User: The target is a SAM-dependent methyltransferase from Rhodococcus: MDAHEWDLRYREEVPAPGSAPDPDVVEFVTALPAGRALDLGCGAGRHALWLALHAWQVHAVDFSTSALAAAVRAASPLPRATRDRLTWVDADVTTVEYRPEYDLVLVCDLHLLPESRRGLLRRAAGALRPGGTLIARTETIREEETGTHGSPCTPEELADDVRDLVTIVASRPASVETPAGIAGTGPHQPRAGALLVAFRRSVGS

The starting nanobody, numbered sequentially along its chain, is: QVQLVESGGGLVQVGGSLRLSCVVSGSIFSTSSMGWYRQAPGKRREMVADINSGGSTIYAGSVKGRFTISRDNAKKTSYLQMNNVKPEDTGVYYCRLAQSSSYWGQGTQVTVSS

A model of the two together, with the target as the first chain:
Amino acid sequence: MDAHEWDLRYREEVPAPGSAPDPDVVEFVTALPAGRALDLGCGAGRHALWLALHAWQVHAVDFSTSALAAAVRAASPLPRATRDRLTWVDADVTTVEYRPEYDLVLVCDLHLLPESRRGLLRRAAGALRPGGTLIARTETIREEETGTHGSPCTPEELADDVRDLVTIVASRPASVETPAGIAGTGPHQPRAGALLVAFRRSVGS
Amino acid sequence: QVQLVESGGGLVQVGGSLRLSCVVSGSIFSTSSMGWYRQAPGKRREMVADINSGGSTIYAGSVKGRFTISRDNAKKTSYLQMNNVKPEDTGVYYCRLAQSSSYWGQGTQVTVSS
């Protein structure tokens, strides 16, 4: 089962309302000057909305039409200037090509088999301008669901996927402080996943 | 009311080139993203290319290196330059203007013949 099938099944129960971004994302992004962001697998937009509220120009990509519809609804009460910084794109994140134009690329909460995850993370690193920041976060799979896809990803496995392309800033378990307020967490609750924060090395360094 | 008018479709030979245009009227253009999607018979409409208001671009892997999206804000126009076309590029091409909601053109047929 690929990430698209997993995402569709997970979201059929309840579209997620706009929720707060992960604390790890807030921590590392707050130190960055706002620029161009790419949110791969954006879901219902919790990171994209937060980024746009903080002056980022955001390309938010997901191939779930229901998730994107929920994201658009969540954005509707926001100021027009904020909404104008958001671009919602219905596309398969694993097959789309990205030019190296982004100051920040997020890959959060995607459940992919190791080979597909490696491919996506390497495309994500390639989407960065030199000096741009990659933040990737996975979730540890609940034991009751381990039979539907591969083993949980470790911080070292995430780092290994892109180590030759980036300078690692952090490779560790993700913070467990999950935003409250999502009643429909579905068949499993998020748990500590792996976190990677890295930046793309400058040309000629 | 927002209108999107595609033009430039037609018959093109394999390996040839075609340029699609989409003129937007009746709405804010400079703060919107513009996209091109295509639909082959019996298939889902799929993204081909997107360009946001800041000029960043995204392409389907199937068109990598062959297609280029661009925009001219003064003319409220989006372009899709299609080079080295293949039979699988055949379909109806729709332009999309996106902001808080999506607006679509009527579509223009592209047919790639050998």

Reply: All the structures and binding changes discussed here are computational predictions, not experimental observations.

User: What happens with T to Y at position 31 and S to P at position 53 of the binder?

Reply: This variant is inferior to the starting design by the score. Originally, T31 in CDR1 rests against the target's D84, and S53 in CDR2 grazes Q57 and D84. The variant has no reliable placement on the target, so contacts cannot show which change is responsible.

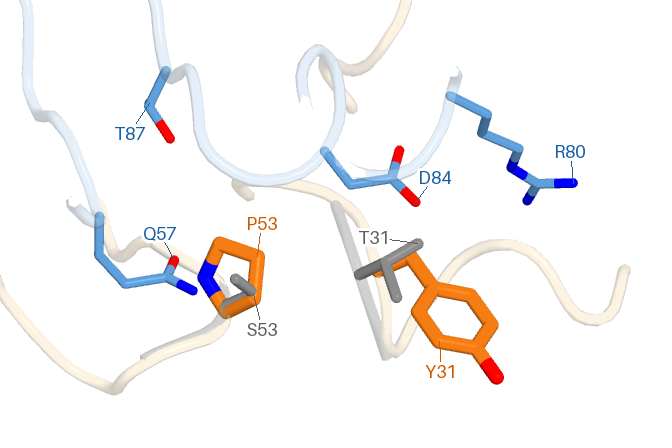
T to Y at 31 and S to P at 53, overlaid on the earlier pose near Q57, R80, D84 and T87, with old side chains gray, new ones orange and target residues blue. These views use one predicted model apiece and draw its polar contacts as dashes; the discussion ignores those that don't recur across predictions.

User: How about T to Y at position 31 with I to F at position 58?

Reply: By the score, that is also inferior, and the start remains the baseline. I58 in CDR2 lies against the target's H59, V96 and Y98. A rigid ring may be too bulky there, but the variant's pose is uncertain, and either change could be the cause.

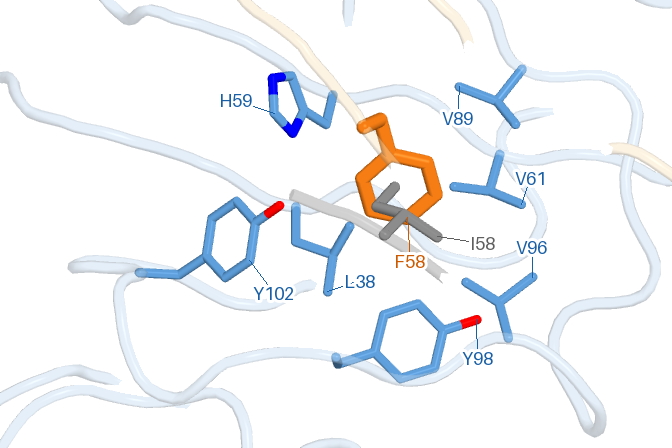
I to F at 58, among the target's H59, V89, V96 and Y98.

User: And D to T at position 50 with G to R at position 54?

Reply: The pair is superior by the score and becomes the baseline. In CDR2, T50 gives up the hydrogen bond from D50 to the target's H59 but still touches V89. R54 hydrogen-bonds to the target's Q57, replacing a bond from the G54 backbone to R36.

Elsewhere, the binder's T31, Y37 and R44 gain contact with R80, D90 and F63 respectively, while its S33 loses T87, N52 loses H59 and S56 loses its bond to R36. Removing a charge beside hydrophobic V89 may help, as may arginine's reach, but neither change is isolated.

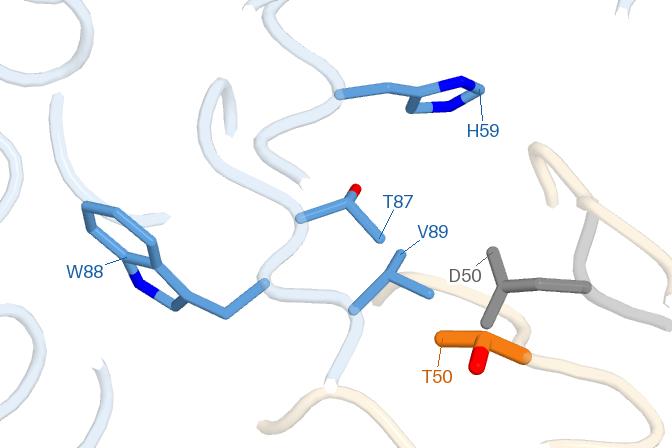
D to T at 50, beside the target's H59, T87 and V89.

User: Next is T to N at position 50 and N to H at position 52.

Reply: The score puts this far below the baseline. Beforehand, T50 touches the target's V89, and N52 nestles against T87 on the same strand and hydrogen-bonds to it. Afterward, no dependable pose emerges. A more polar residue at 50 or a ring at 52 might disturb that close fit.

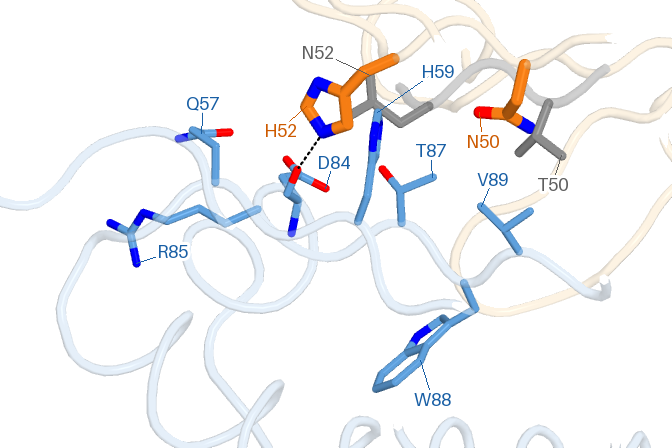
T to N at 50 and N to H at 52, near the target's H59, T87 and V89.

User: What does S to F at position 102 do?

Reply: It is far superior by the score and is carried forward. S102 in CDR3 has no lasting contact with the target, whereas F102 settles against L68 and V72 on a helix and W88 on a strand. Covering this hydrophobic patch with an aromatic ring likely explains the gain.

The binder's R54 also sits closer against Q57, and its S56 and R96 regain hydrogen bonds to R36 and the W88 backbone, though its R44 loses a salt bridge to D90.

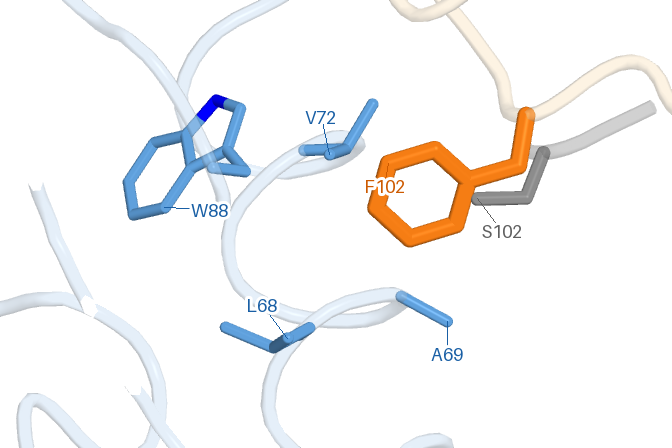
S to F at 102, with the target's L68, A69, V72 and W88.

User: What about R to F at position 54 plus R to M at position 96?

Reply: The result is inferior to the baseline by the score. F54 touches the target's Q57 and D84 but cannot keep arginine's hydrogen bond to Q57. In CDR3, M96 only brushes the target's W88, whose backbone R96 bonds to. The binder's T50 also loses V89. Giving up these hydrogen-bond donors plausibly costs more than the nonpolar replacements return.

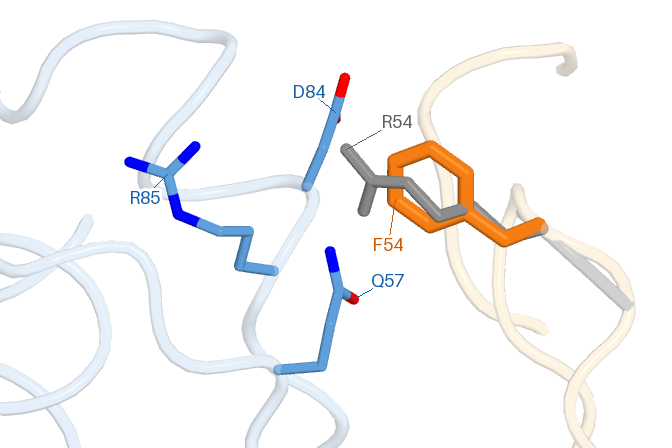
R to F at 54, near the target's Q57, D84 and R85.

User: Suppose we make N to T at position 52 and I to V at position 58.

Reply: That variant is far inferior by the score. In the baseline, N52 bonds to the target's T87, and I58 fits against V96 and Y98. Both replacements are shorter and might fail to reach their partners, but the prediction settles on no clear arrangement to confirm that.

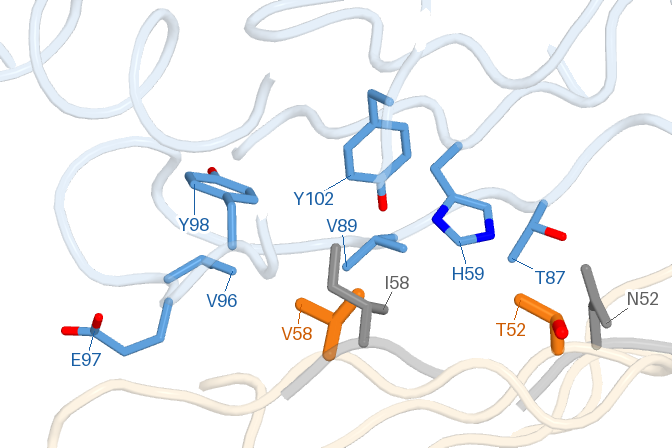
N to T at 52 and I to V at 58, with the target's T87, V96 and Y98.

User: And T to P at position 50 alone?

Reply: By the score, it is far inferior. P50 keeps threonine's contact with the target's V89 and adds T87. The binder's S53 gains a hydrogen bond to D84, while its R54 lies less snugly against Q57. These contacts do not explain such a large drop. Proline lacks a backbone NH and may strain the binder's own strand.

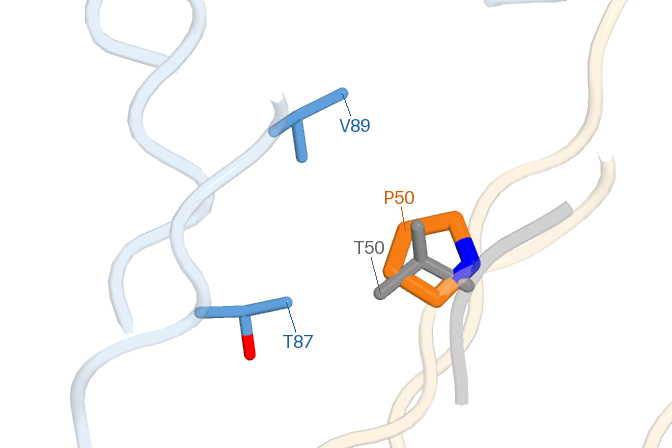
T to P at 50, beside the target's T87 and V89.

User: How does I to M at position 58 with F to R at position 102 fare?

Reply: It comes out inferior by the score. M58 keeps the target's V96 and trades Y98 for H59, V61 and V89, but R102 leaves the L68, V72 and W88 patch. The binder's R96 gains a salt bridge to D90, while its T50, R54 and S56 lose contacts with V89, Q57 and H59 respectively. Uncovering the hydrophobic patch is the likeliest cost, though the changes are not separated.

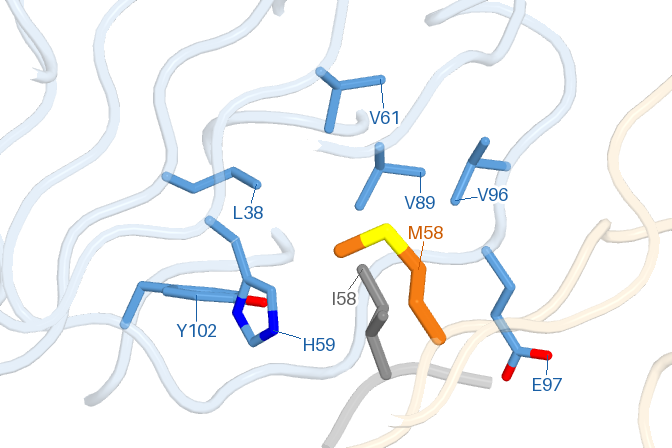
I to M at 58, among the target's H59, V61, V89 and V96.

User: What about R to K at position 54?

Reply: It is about level by the score, so the baseline keeps R54. Arginine lies along the target's Q57 and hydrogen-bonds to it, while lysine hardly reaches it. That bond therefore seems dispensable, at least when a long, positively charged side chain remains.

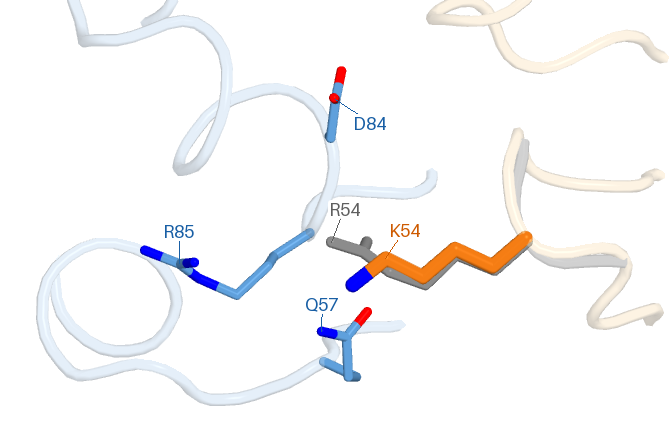
R to K at 54, near the target's Q57, D84 and R85.

User: And T to V at position 31?

Reply: The score is essentially unchanged, and T31 stays. Threonine touches and hydrogen-bonds to the target's R80, whereas valine, similar in shape but lacking the hydroxyl, holds no stable contact. The binder's T50 and N52 also ease away from V89 and T87. The bond to R80 apparently contributes little.

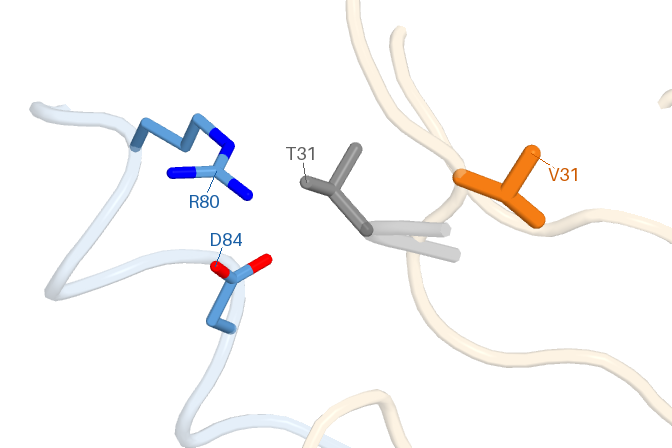
T to V at 31, near the target's R80 and D84.

User: What comes of T to P at position 31 and Y to E at position 59?

Reply: Together they are inferior by the score. P31 loses the target's R80, and T50 and N52 loosen as they do with valine. In CDR2, E59 keeps tyrosine's backbone-to-backbone bond with the target's E97 and adds a salt bridge to R99, which also bonds to the backbone of the binder's T57. Since valine sheds the same contacts without penalty, proline's rigidity or the loss of the tyrosine ring may be the cost.

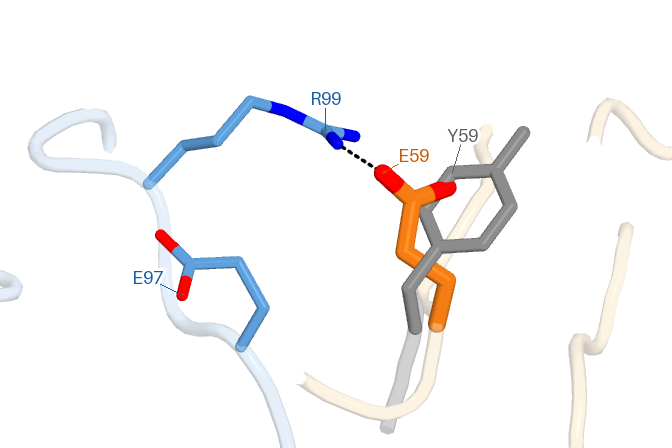
Y to E at 59, with the target's E97 and R99.

User: How about R to Q at position 96 on its own?

Reply: This is inferior to the baseline by the score. R96 donates a hydrogen bond to the backbone of the target's W88, but Q96 finds no lasting partner, and the binder's T50 loses V89. Methionine also lacks this bond, which suggests that arginine's length and donor groups both matter here.

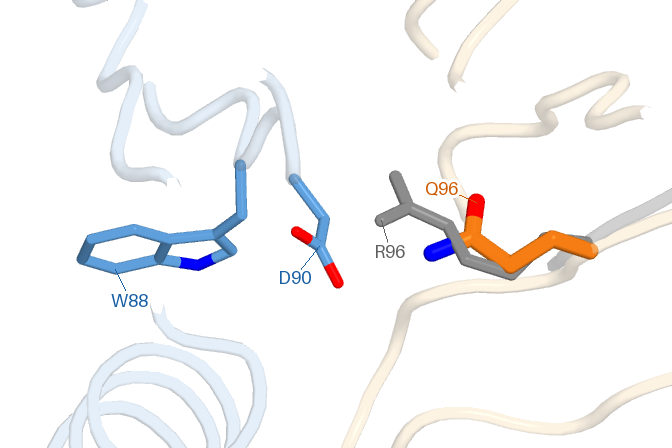
R to Q at 96, near the target's W88 and D90.

User: Now take S to Y at position 56 and R to W at position 96.

Reply: The score rates the pair far inferior. In the baseline, S56 in CDR2 hydrogen-bonds to the target's R36 and H59, and R96 bonds to the W88 backbone. With the large rings in place, the binder's position cannot be predicted reliably. Crowding at either site could add to the cost of losing arginine.

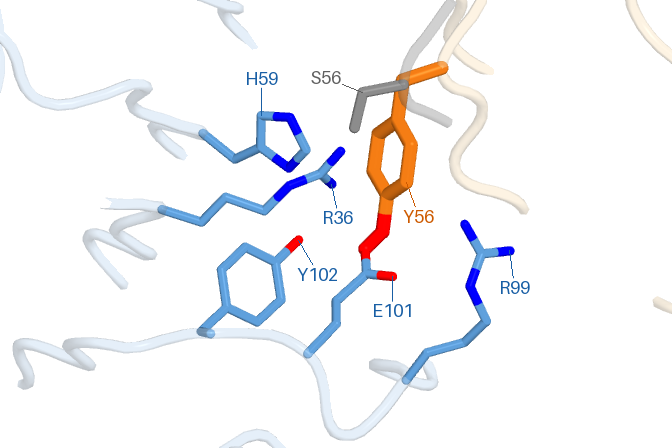
S to Y at 56, near the target's R36, H59 and Y102.

User: What does I to L at position 58 do?

Reply: It roughly ties by the score, and I58 is retained. Leucine keeps the target's V96 and exchanges Y98 for H59. The binder's framework residue R44 gains a salt bridge to D90 and a bond to the F63 backbone. This site seems to accept either branching pattern in an aliphatic side chain of this size.

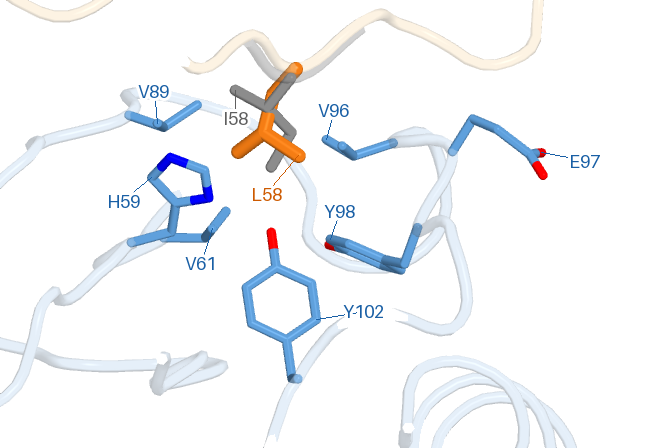
I to L at 58, among the target's H59, V96 and Y98.

User: And T to Y at position 31 with S to Q at position 56?

Reply: This combination is superior by the score and becomes the baseline. Y31 drops threonine's hydrogen bond to the target's R80 but lies against both R80 and D84. Q56 rests against R36 in place of serine's bonds to R36 and H59, and the binder's T50 loses V89.

Broader surface contact may outweigh those bonds, though neither change can claim the credit alone. Y31 also appears in two inferior variants, so its companion changes or the surrounding sequence probably matter.

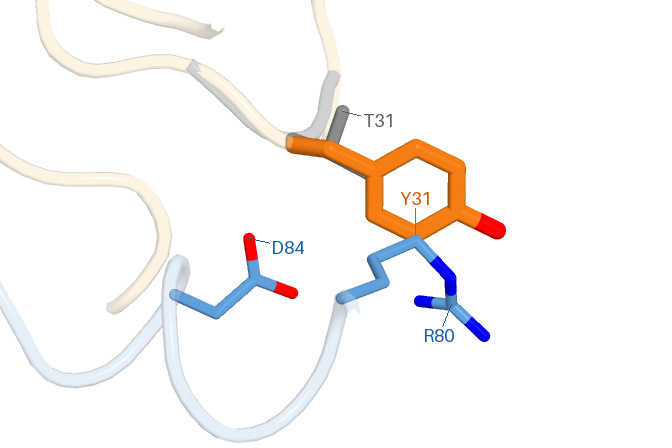
T to Y at 31, with the target's R80 and D84.

User: What about I to F at position 58 and S to D at position 101?

Reply: It is far inferior by the score. In the baseline, I58 fits against the target's V89, V96 and Y98, and S101 in CDR3 skims V72. The variant yields no trustworthy pose. Both variants containing F58 behave this way, hinting at crowding, although a charge beside the hydrophobic patch could also hurt.

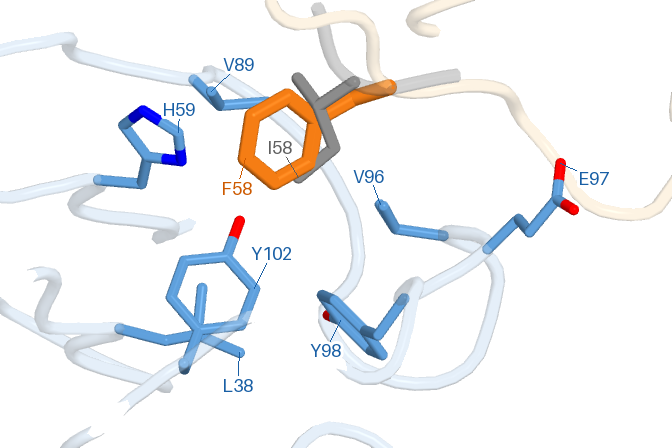
I to F at 58, near the target's H59, V89, V96 and Y98.

User: Which design is best overall, and what does this target want from a binder?

Reply: The best carries Y31, T50, R54, Q56 and F102. It is far superior to the start by the score, with a confidently predicted interface, and its sequence is: QVQLVESGGGLVQVGGSLRLSCVVSGSIFSYSSMGWYRQAPGKRREMVATINSRGQTIYAGSVKGRFTISRDNAKKTSYLQMNNVKPEDTGVYYCRLAQSSFYWGQGTQVTVSS

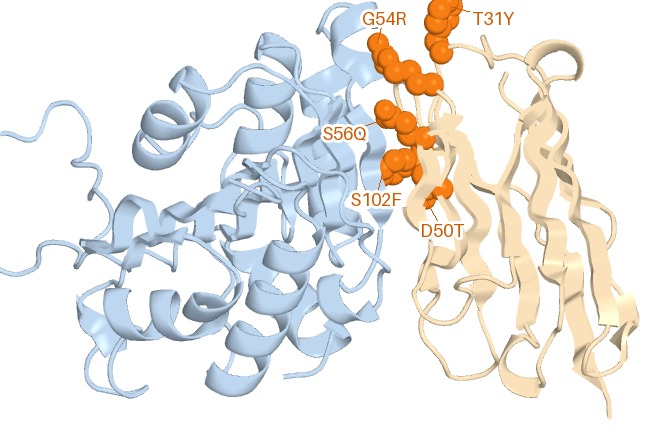
The whole final complex, with the target pale blue, the binder pale orange and side chains that differ from the start as orange spheres.

The predictions favor an aromatic ring at binder position 102 over the target's L68, V72 and W88, the clearest single gain. They also favor arginine at 96 reaching the W88 backbone, isoleucine or leucine at 58 against V96, and arginine or lysine at 54 near Q57. With less certainty, they support threonine at 50, asparagine at 52 bonding to T87, and Y31 with Q56 against R80, D84 and R36.

The modelled interface also rests on the binder's Y37 against D90, M47 against V89, A91 and V96, backbone bonds from Y59 to E97 and G61 to T95, and a salt bridge from K64 to E97.

The predictions argue against proline at 50 and against replacing R96. On the weaker evidence of paired changes, they also disfavor phenylalanine at 58, substitutions at 52, and charges at 101 or 102 beside the hydrophobic patch.